# Nanobody swaps against a Saccharothrix DivIVA domain-containing protein

The target was a DivIVA domain-containing protein from Saccharothrix.

Target sequence: MSFTSHAGKVRDPTLPHAHRVSALKSCVQLYHPLGFQETLEFLRTTAGRFERDENALLAALEVLEQSRAAWQAAVAEYAERRRAEKRAGSRVPREPNPYRPTRWYG

Starting nanobody, numbered sequentially along the chain: QVQLVESGGGLVQAGGSLRLSCAASRRADEFAAFAWFRQAPGKEREFVAKIVWRFIVTTYGDSVKGRFTISRDNAEYLVYLQMDSLKPEDTAVYYCAALESYKGVGDLGAFEYWGQGTQVTVSS

The two are predicted to dock like this:
Amino acid sequence: MSFTSHAGKVRDPTLPHAHRVSALKSCVQLYHPLGFQETLEFLRTTAGRFERDENALLAALEVLEQSRAAWQAAVAEYAERRRAEKRAGSRVPREPNPYRPTRWYG
Amino acid sequence: QVQLVESGGGLVQAGGSLRLSCAASRRADEFAAFAWFRQAPGKEREFVAKIVWRFIVTTYGDSVKGRFTISRDNAEYLVYLQMDSLKPEDTAVYYCAALESYKGVGDLGAFEYWGQGTQVTVSS
């Protein structure tokens, strides 16, 4: 199931809150730039106790989505810069690829 | 040890813009977060903006939201604060701060390293 499908479940008020929280954790399973547990802790600290509070749950998802969108854009921009560097004859990247996930840093 | 150096401060008329920069003595991607704080004479230090490096997420104090933008240059390892629509009440010393650990990243009191500050003065 995709990130977007899980995010849809987080936003679905007809589901039990616990199922909506489980869907948020599934979103984090698919995108966890700090590691799974650290990303969840960051969301709790930033958005509040999403396990018990619907507003905190929706805020946590929004933070995660903003991060994911920024990450996707940064990857695309890096790829475009590399193509431009190669067209200009540079064989060595000006910067290392900061967005290559190996277990999301490790 | 870590040094942070702010630059870009100065005098600007109300409605104008400035961009502050922050450079660290180690690569910026070795830190979890960078933030800008400010302090006007006789006032307590106020949170301005924060960026979490790996999460690529920004947060802002209410007084600057919509006018200020924190950003990073991943190639040069720099952090910026773009300040637009400046008001006289934005006059302050602006400090760059850094936090090494992601565990404290939601706590504005956990910032460990601080620059010496750069003065921003907004005249009416």

All structures and outcomes here were computational predictions, and none was confirmed by experiment.

## CDR2 and its neighboring loops

Trial 1 made V57Q in the binder's CDR2, where V57 had no assignable contacts because the starting design lacked a reliable placement on the target. The variant ranked lower. Its placement was also uncertain, and the start remained the working design.

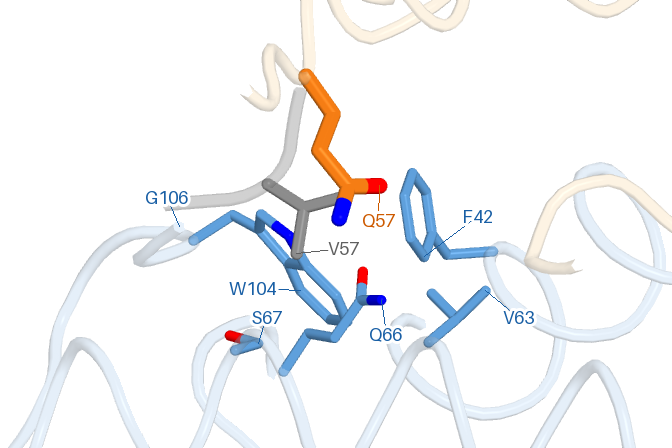
V57Q is shown with the old side chain gray, the new one orange, and target residues including F42, V63, Q66 and S67 blue. In every panel, a dashed line is a polar contact in that particular model; the text follows the consensus of the predictions, so the two can differ.

Trial 2 combined V52I+R54E+I56K at CDR2 positions with no known partners. It scored below the working design. The swaps reversed one charge and added another, but no dependable structure emerged to explain the loss.

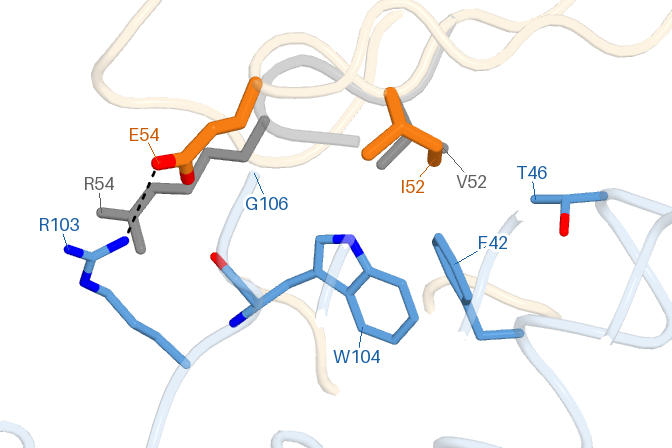
R54E and V52I are overlaid near target F42, T46, R103 and W104.

Trial 3, F55Y, added a hydroxyl to a CDR2 ring whose contacts were undefined. The design ranked lower, and the tyrosine's surroundings could not be established.

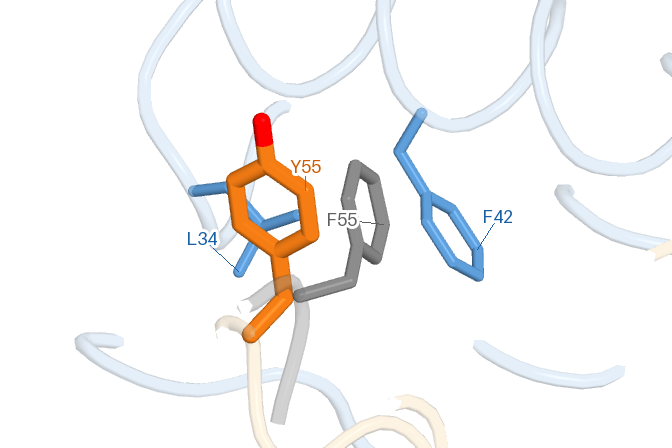
F55Y is overlaid near target L34 and F42.

Trial 4 made V52I+I56G+V105I, enlarging valines in CDR2 and CDR3 and removing the I56 side chain, all without known partners. It scored below the working design, with no trustworthy contacts to show why.

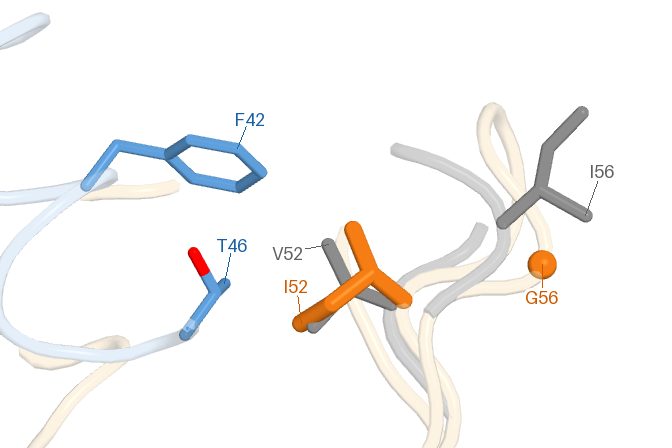
V52I and I56G are overlaid near target F42 and T46.

Trial 5, R54I+F55I+D107I, put isoleucine at CDR2 and CDR3 positions whose contacts were unknown. A lower ranking followed. The added aliphatic surface did not settle the binder on the target.

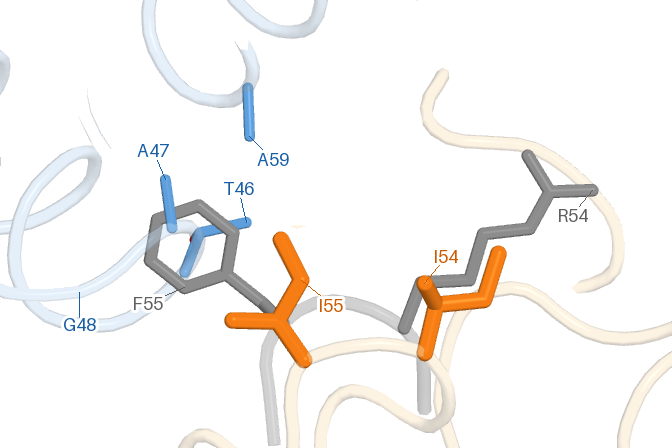
F55I and R54I are overlaid near target T46, A47, G48 and A59.

Trial 6 used F55Q to exchange the still unplaced ring for a polar amide. The variant scored below the working design, and its docking stayed too uncertain to interpret.

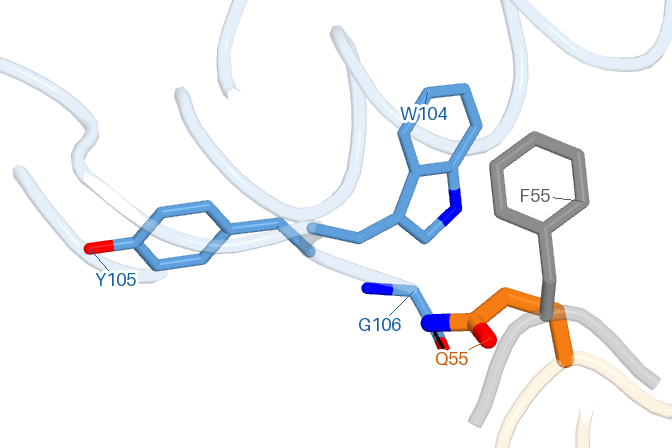
F55Q is overlaid near target W104, Y105 and G106.

Trial 7 made E30D+R54K+I56G in CDR1 and CDR2, preserving charges and removing a hydrophobic side chain, again at positions without defined partners. It ranked lower and gave no reliable interface.

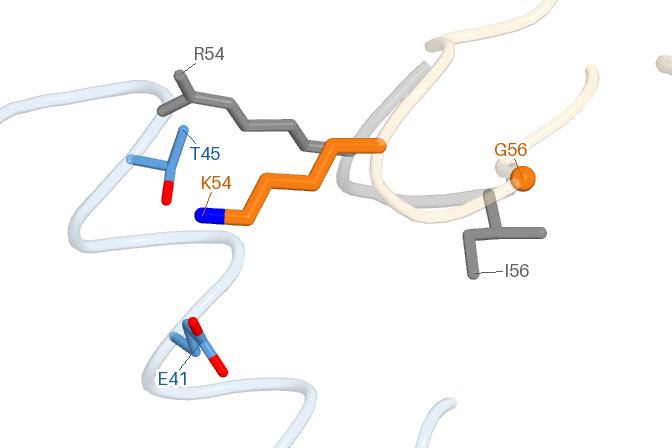
R54K and I56G are overlaid near target E41 and T45.

Trial 8, R54L, replaced an arginine of unknown contacts with an uncharged side chain. It ranked about level with the working design and was not kept. L54 rested against target L34, a reasonable hydrophobic pairing that brought no clear advantage.

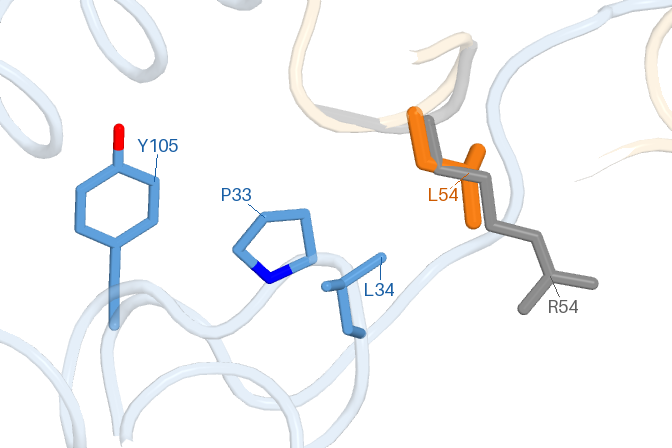
R54L is shown with target P33, L34 and Y105.

Trial 9, V57I, added a carbon to a valine with no defined partner. The variant ranked far higher and became the working design. I57 lay against S67 in a target helix, and neighboring binder residues F55 and I56 now had defined contacts on largely hydrophobic surface. Isoleucine probably supplied a little more reach while keeping the branched, nonpolar character that glutamine had lacked in trial 1.

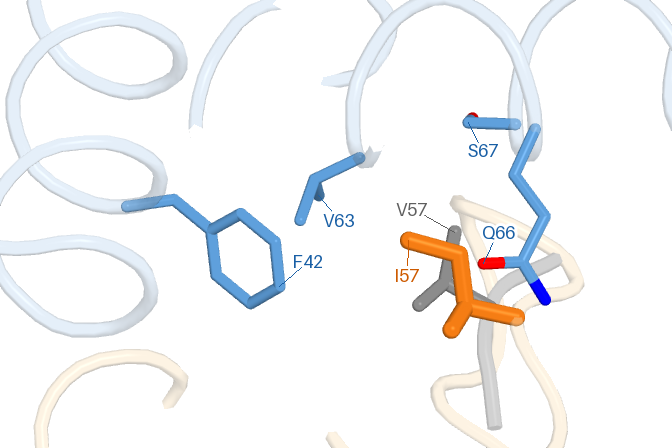
V57I is shown with target F42, V63, Q66 and S67.

## CDR2 and CDR3 around target L34 and S67

Trial 10 made R54K+S101N+G106N. R54 had leaned on target L34, while the binder's S101 and G106, in CDR3, had no consistent partners. The design scored far below the working design. K54 still met target L34, N101 found no stable partner, and N106 only grazed target T45 and T46. The binder shifted, separating framework N74 from target P98 and moving framework D73 away from the similarly charged target E95. The shift may have cost more than the relieved repulsion returned, though no single swap could be blamed.

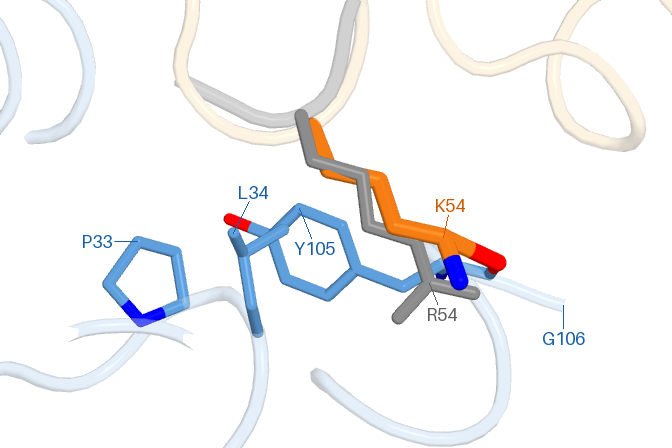
R54K is shown with target P33, L34, Y105 and G106.

Trial 11 applied F55I+I56T+I57V to CDR2. F55 had nestled among target P33, L34, T39, F42 and S67, with a backbone hydrogen bond to that serine. I56 had touched target A70, W71 and Y99, and I57 target S67. The result ranked far lower, and the binder lost its reliable placement. Shrinking these adjacent side chains probably removed too much nonpolar surface, although undoing V57I might alone have accounted for much of the drop.

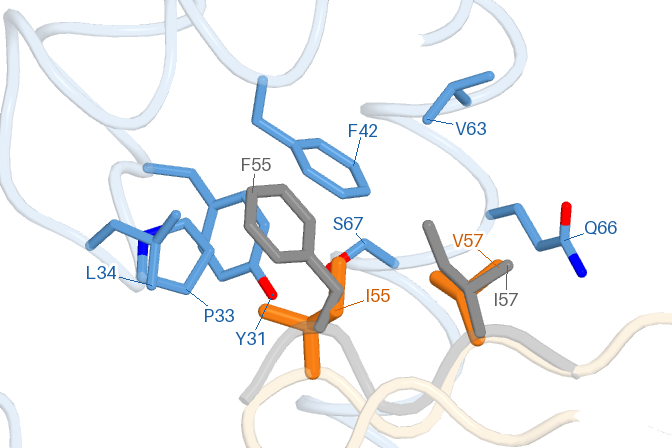
F55I and I57V are overlaid near target P33, L34, F42 and S67.

Trial 12 combined I56H+I57V+Y102F. The isoleucines had covered the patch around target S67, A70 and W71, while Y102 in CDR3 had met target L34 and F42. This variant scored far below the working design and could not be placed with confidence. A polar histidine may have suited the patch poorly, but the return to V57 obscured the effects of both other swaps.

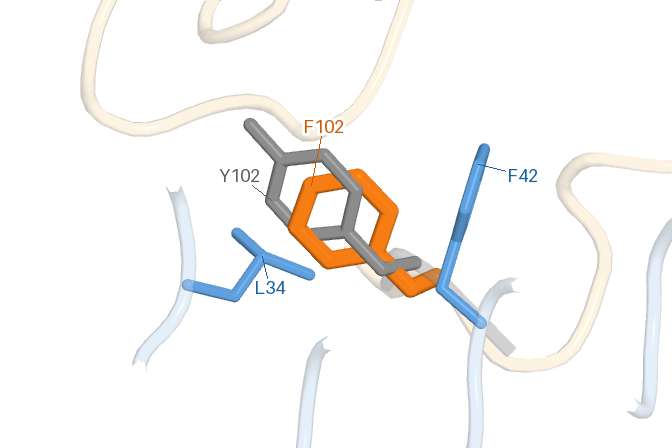
Y102F is overlaid near target L34 and F42.

## The loops around target F42

Trial 13, V105A, trimmed a CDR3 valine that had rested on target F42. It ranked far lower. A105 only brushed target T45, and the binder moved: I57 gained target Q66, R54 lost target L34, and D73 drew away from target E95. This lone swap suggested that valine's bulk against the aromatic ring helped hold the whole binder in position.

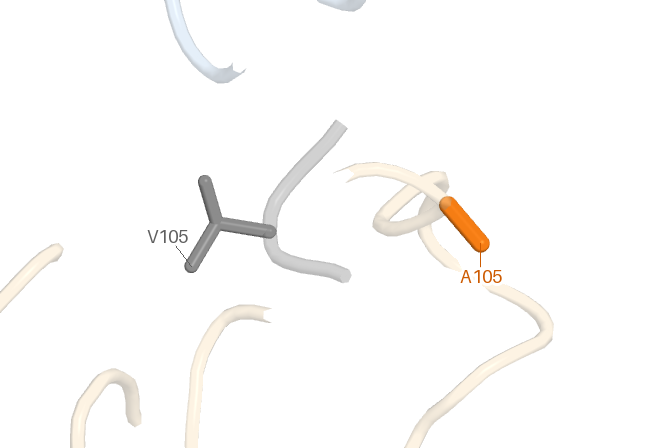
V105A is overlaid, with no target residue near enough to draw.

Trial 14 made V52H in CDR2, at another valine touching target F42. The design fell far below the working design, and no dependable arrangement remained. Histidine was probably too polar, or the wrong shape, for a site that had held a branched hydrocarbon.

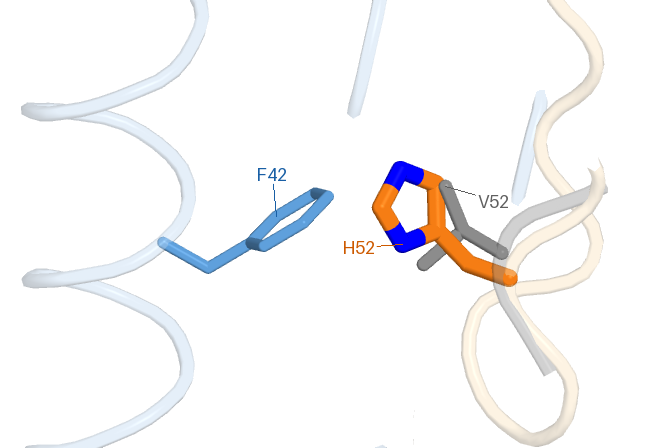
V52H is shown with target F42.

Trial 15 brought together V52Q+I57Y+V105F. Both valines had contacted target F42, and I57 had contacted target S67. The combination ranked far lower, leaving the docking unresolved. An amide at 52 may have weakened nonpolar packing, or the new rings may have crowded the interface, but the trial did not separate these possibilities.

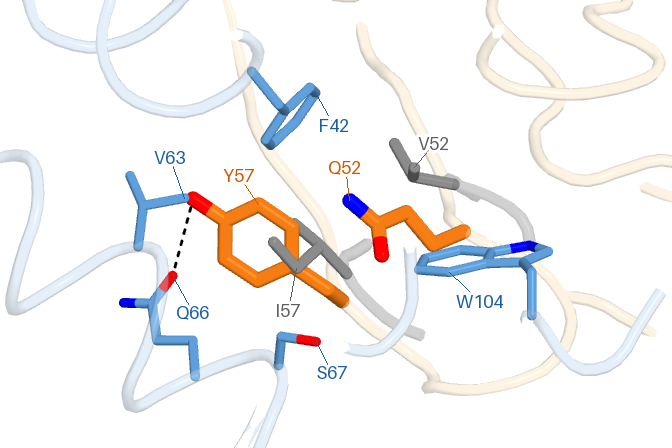
I57Y and V52Q are shown with target F42, V63, Q66, S67 and W104.

## CDR2 and the flanking CDR1 and CDR3 positions

Trial 16 made R54K+I56R+Y102F. R54 and Y102 had shared target L34, Y102 had also reached target F42, and I56 had lain against target A70, W71 and Y99. It scored far below the working design, and no new contacts could be trusted. Placing a charge at the hydrophobic position 56 was the most drastic change and a plausible cause, although the milder swaps were never tested alone.

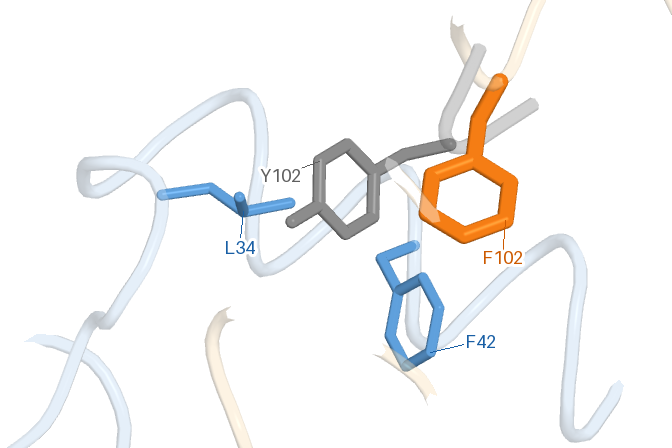
Y102F is overlaid beside target L34 and F42.

Trial 17 introduced R54N+F55L+V105Y. R54 had touched target L34, F55 had spanned the surface between target P33 and S67, and V105 had met target F42. The variant ranked far lower and had no settled position. Leucine may have covered less of the site than phenylalanine, and tyrosine may have been too large at 105, but neither effect was isolated.

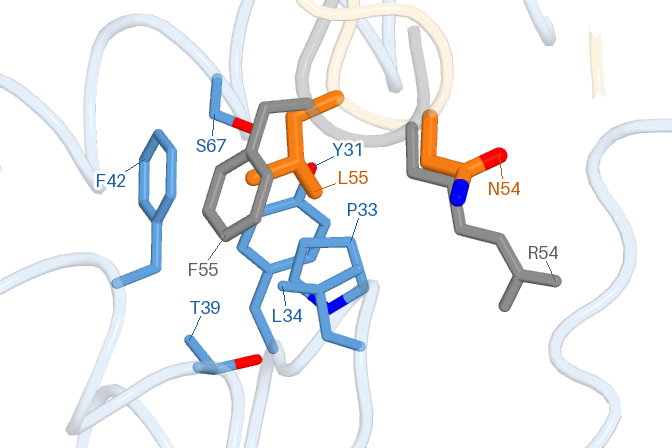
F55L and R54N are overlaid near target P33, L34, T39, F42 and S67.

Trial 18 combined I57M+T58V+V105A. I57 had sat against target S67 and V105 against target F42, while T58 in CDR2 had no lasting contact. The score was far below that of the working design, and the placement became uncertain. V105A had already caused a large drop alone, so little could be learned about the other swaps.

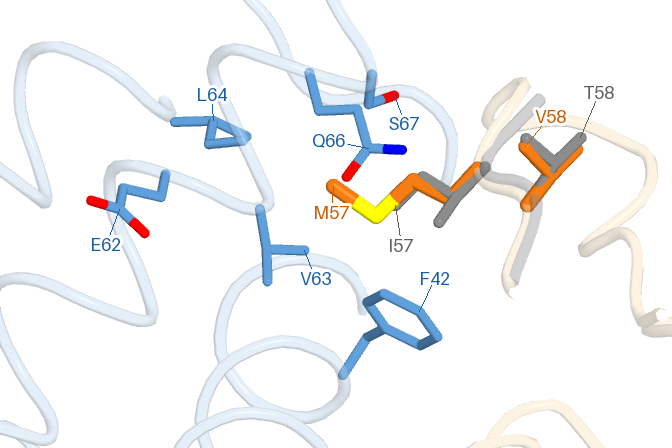
I57M and T58V are shown with target F42, E62, V63, Q66 and S67.

Trial 19 made E30D+V52I+G106N, one swap in each CDR. V52 had touched target F42, while the binder's E30 and G106 had no consistent partners. The variant ranked higher and became the working design. I52 kept the contact with target F42, N106 formed a hydrogen bond to target T46, and D30 remained without a steady partner. R54 also gained contact with target P33.

The new hydrogen bond and fuller nonpolar packing at 52 were both plausible contributors, but neither could be credited alone. Each swap had appeared earlier in a losing combination, and N106 had only grazed the target in trial 10, so their value probably depended on the surrounding sequence.

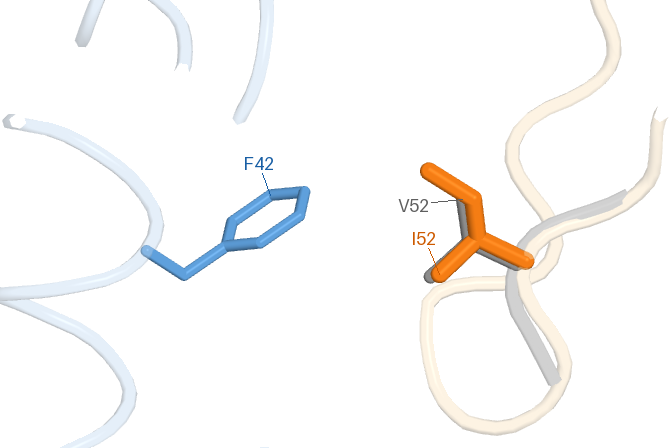
V52I is shown with target F42.

## The whole interface

The best design was that of trial 19, carrying E30D+V52I+V57I+G106N. It ranked far higher than the start, and its interface was predicted with confidence.

Final sequence: QVQLVESGGGLVQAGGSLRLSCAASRRADDFAAFAWFRQAPGKEREFVAKIIWRFIITTYGDSVKGRFTISRDNAEYLVYLQMDSLKPEDTAVYYCAALESYKGVNDLGAFEYWGQGTQVTVSS

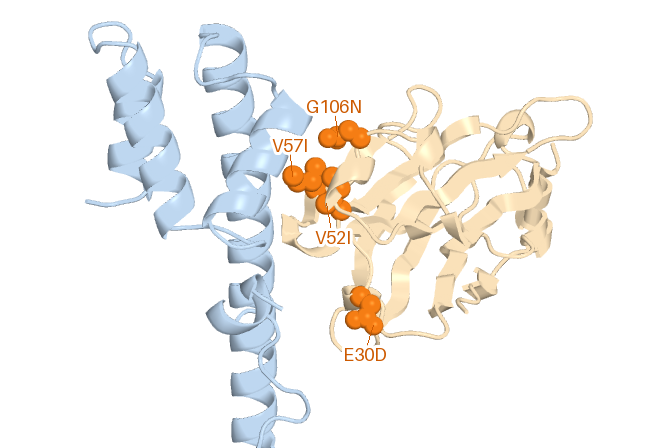
The whole final complex is shown with the target pale blue, the binder pale orange, and the side chains that differ from the start as orange spheres.

The predictions favored a hydrophobic CDR2 core: an aromatic F55 among target P33, L34, T39, F42 and S67, with I56 against target A70 and W71, and I57 against target F42 and S67. Isoleucine at 57 was the only gain traced to a single swap. Branched nonpolar side chains at binder positions 52 and 105 also met target F42, while Y102 covered target L34.

Polar contacts surrounded this core. N106 hydrogen-bonded to target T46, and R54 to the backbone of target W104 while lying along target P33 and L34. In CDR1, D29 formed a salt bridge with target R103, although R27 brought a like charge close to that same residue. Framework N74 and A75 touched target P98 and E95, respectively. These CDR1 and framework contacts were never probed by a swap.

The clearest things to avoid were alanine at 105 and histidine at 52. Combinations that put polar or charged residues at 56, removed the ring at 55, or added rings at 57 or 105 also ranked far lower, with less certain blame. Overall, the predictions favored closely fitting nonpolar side chains around target F42 and the helix bearing target S67, with a hydrogen-bonding partner for target T46 at the edge.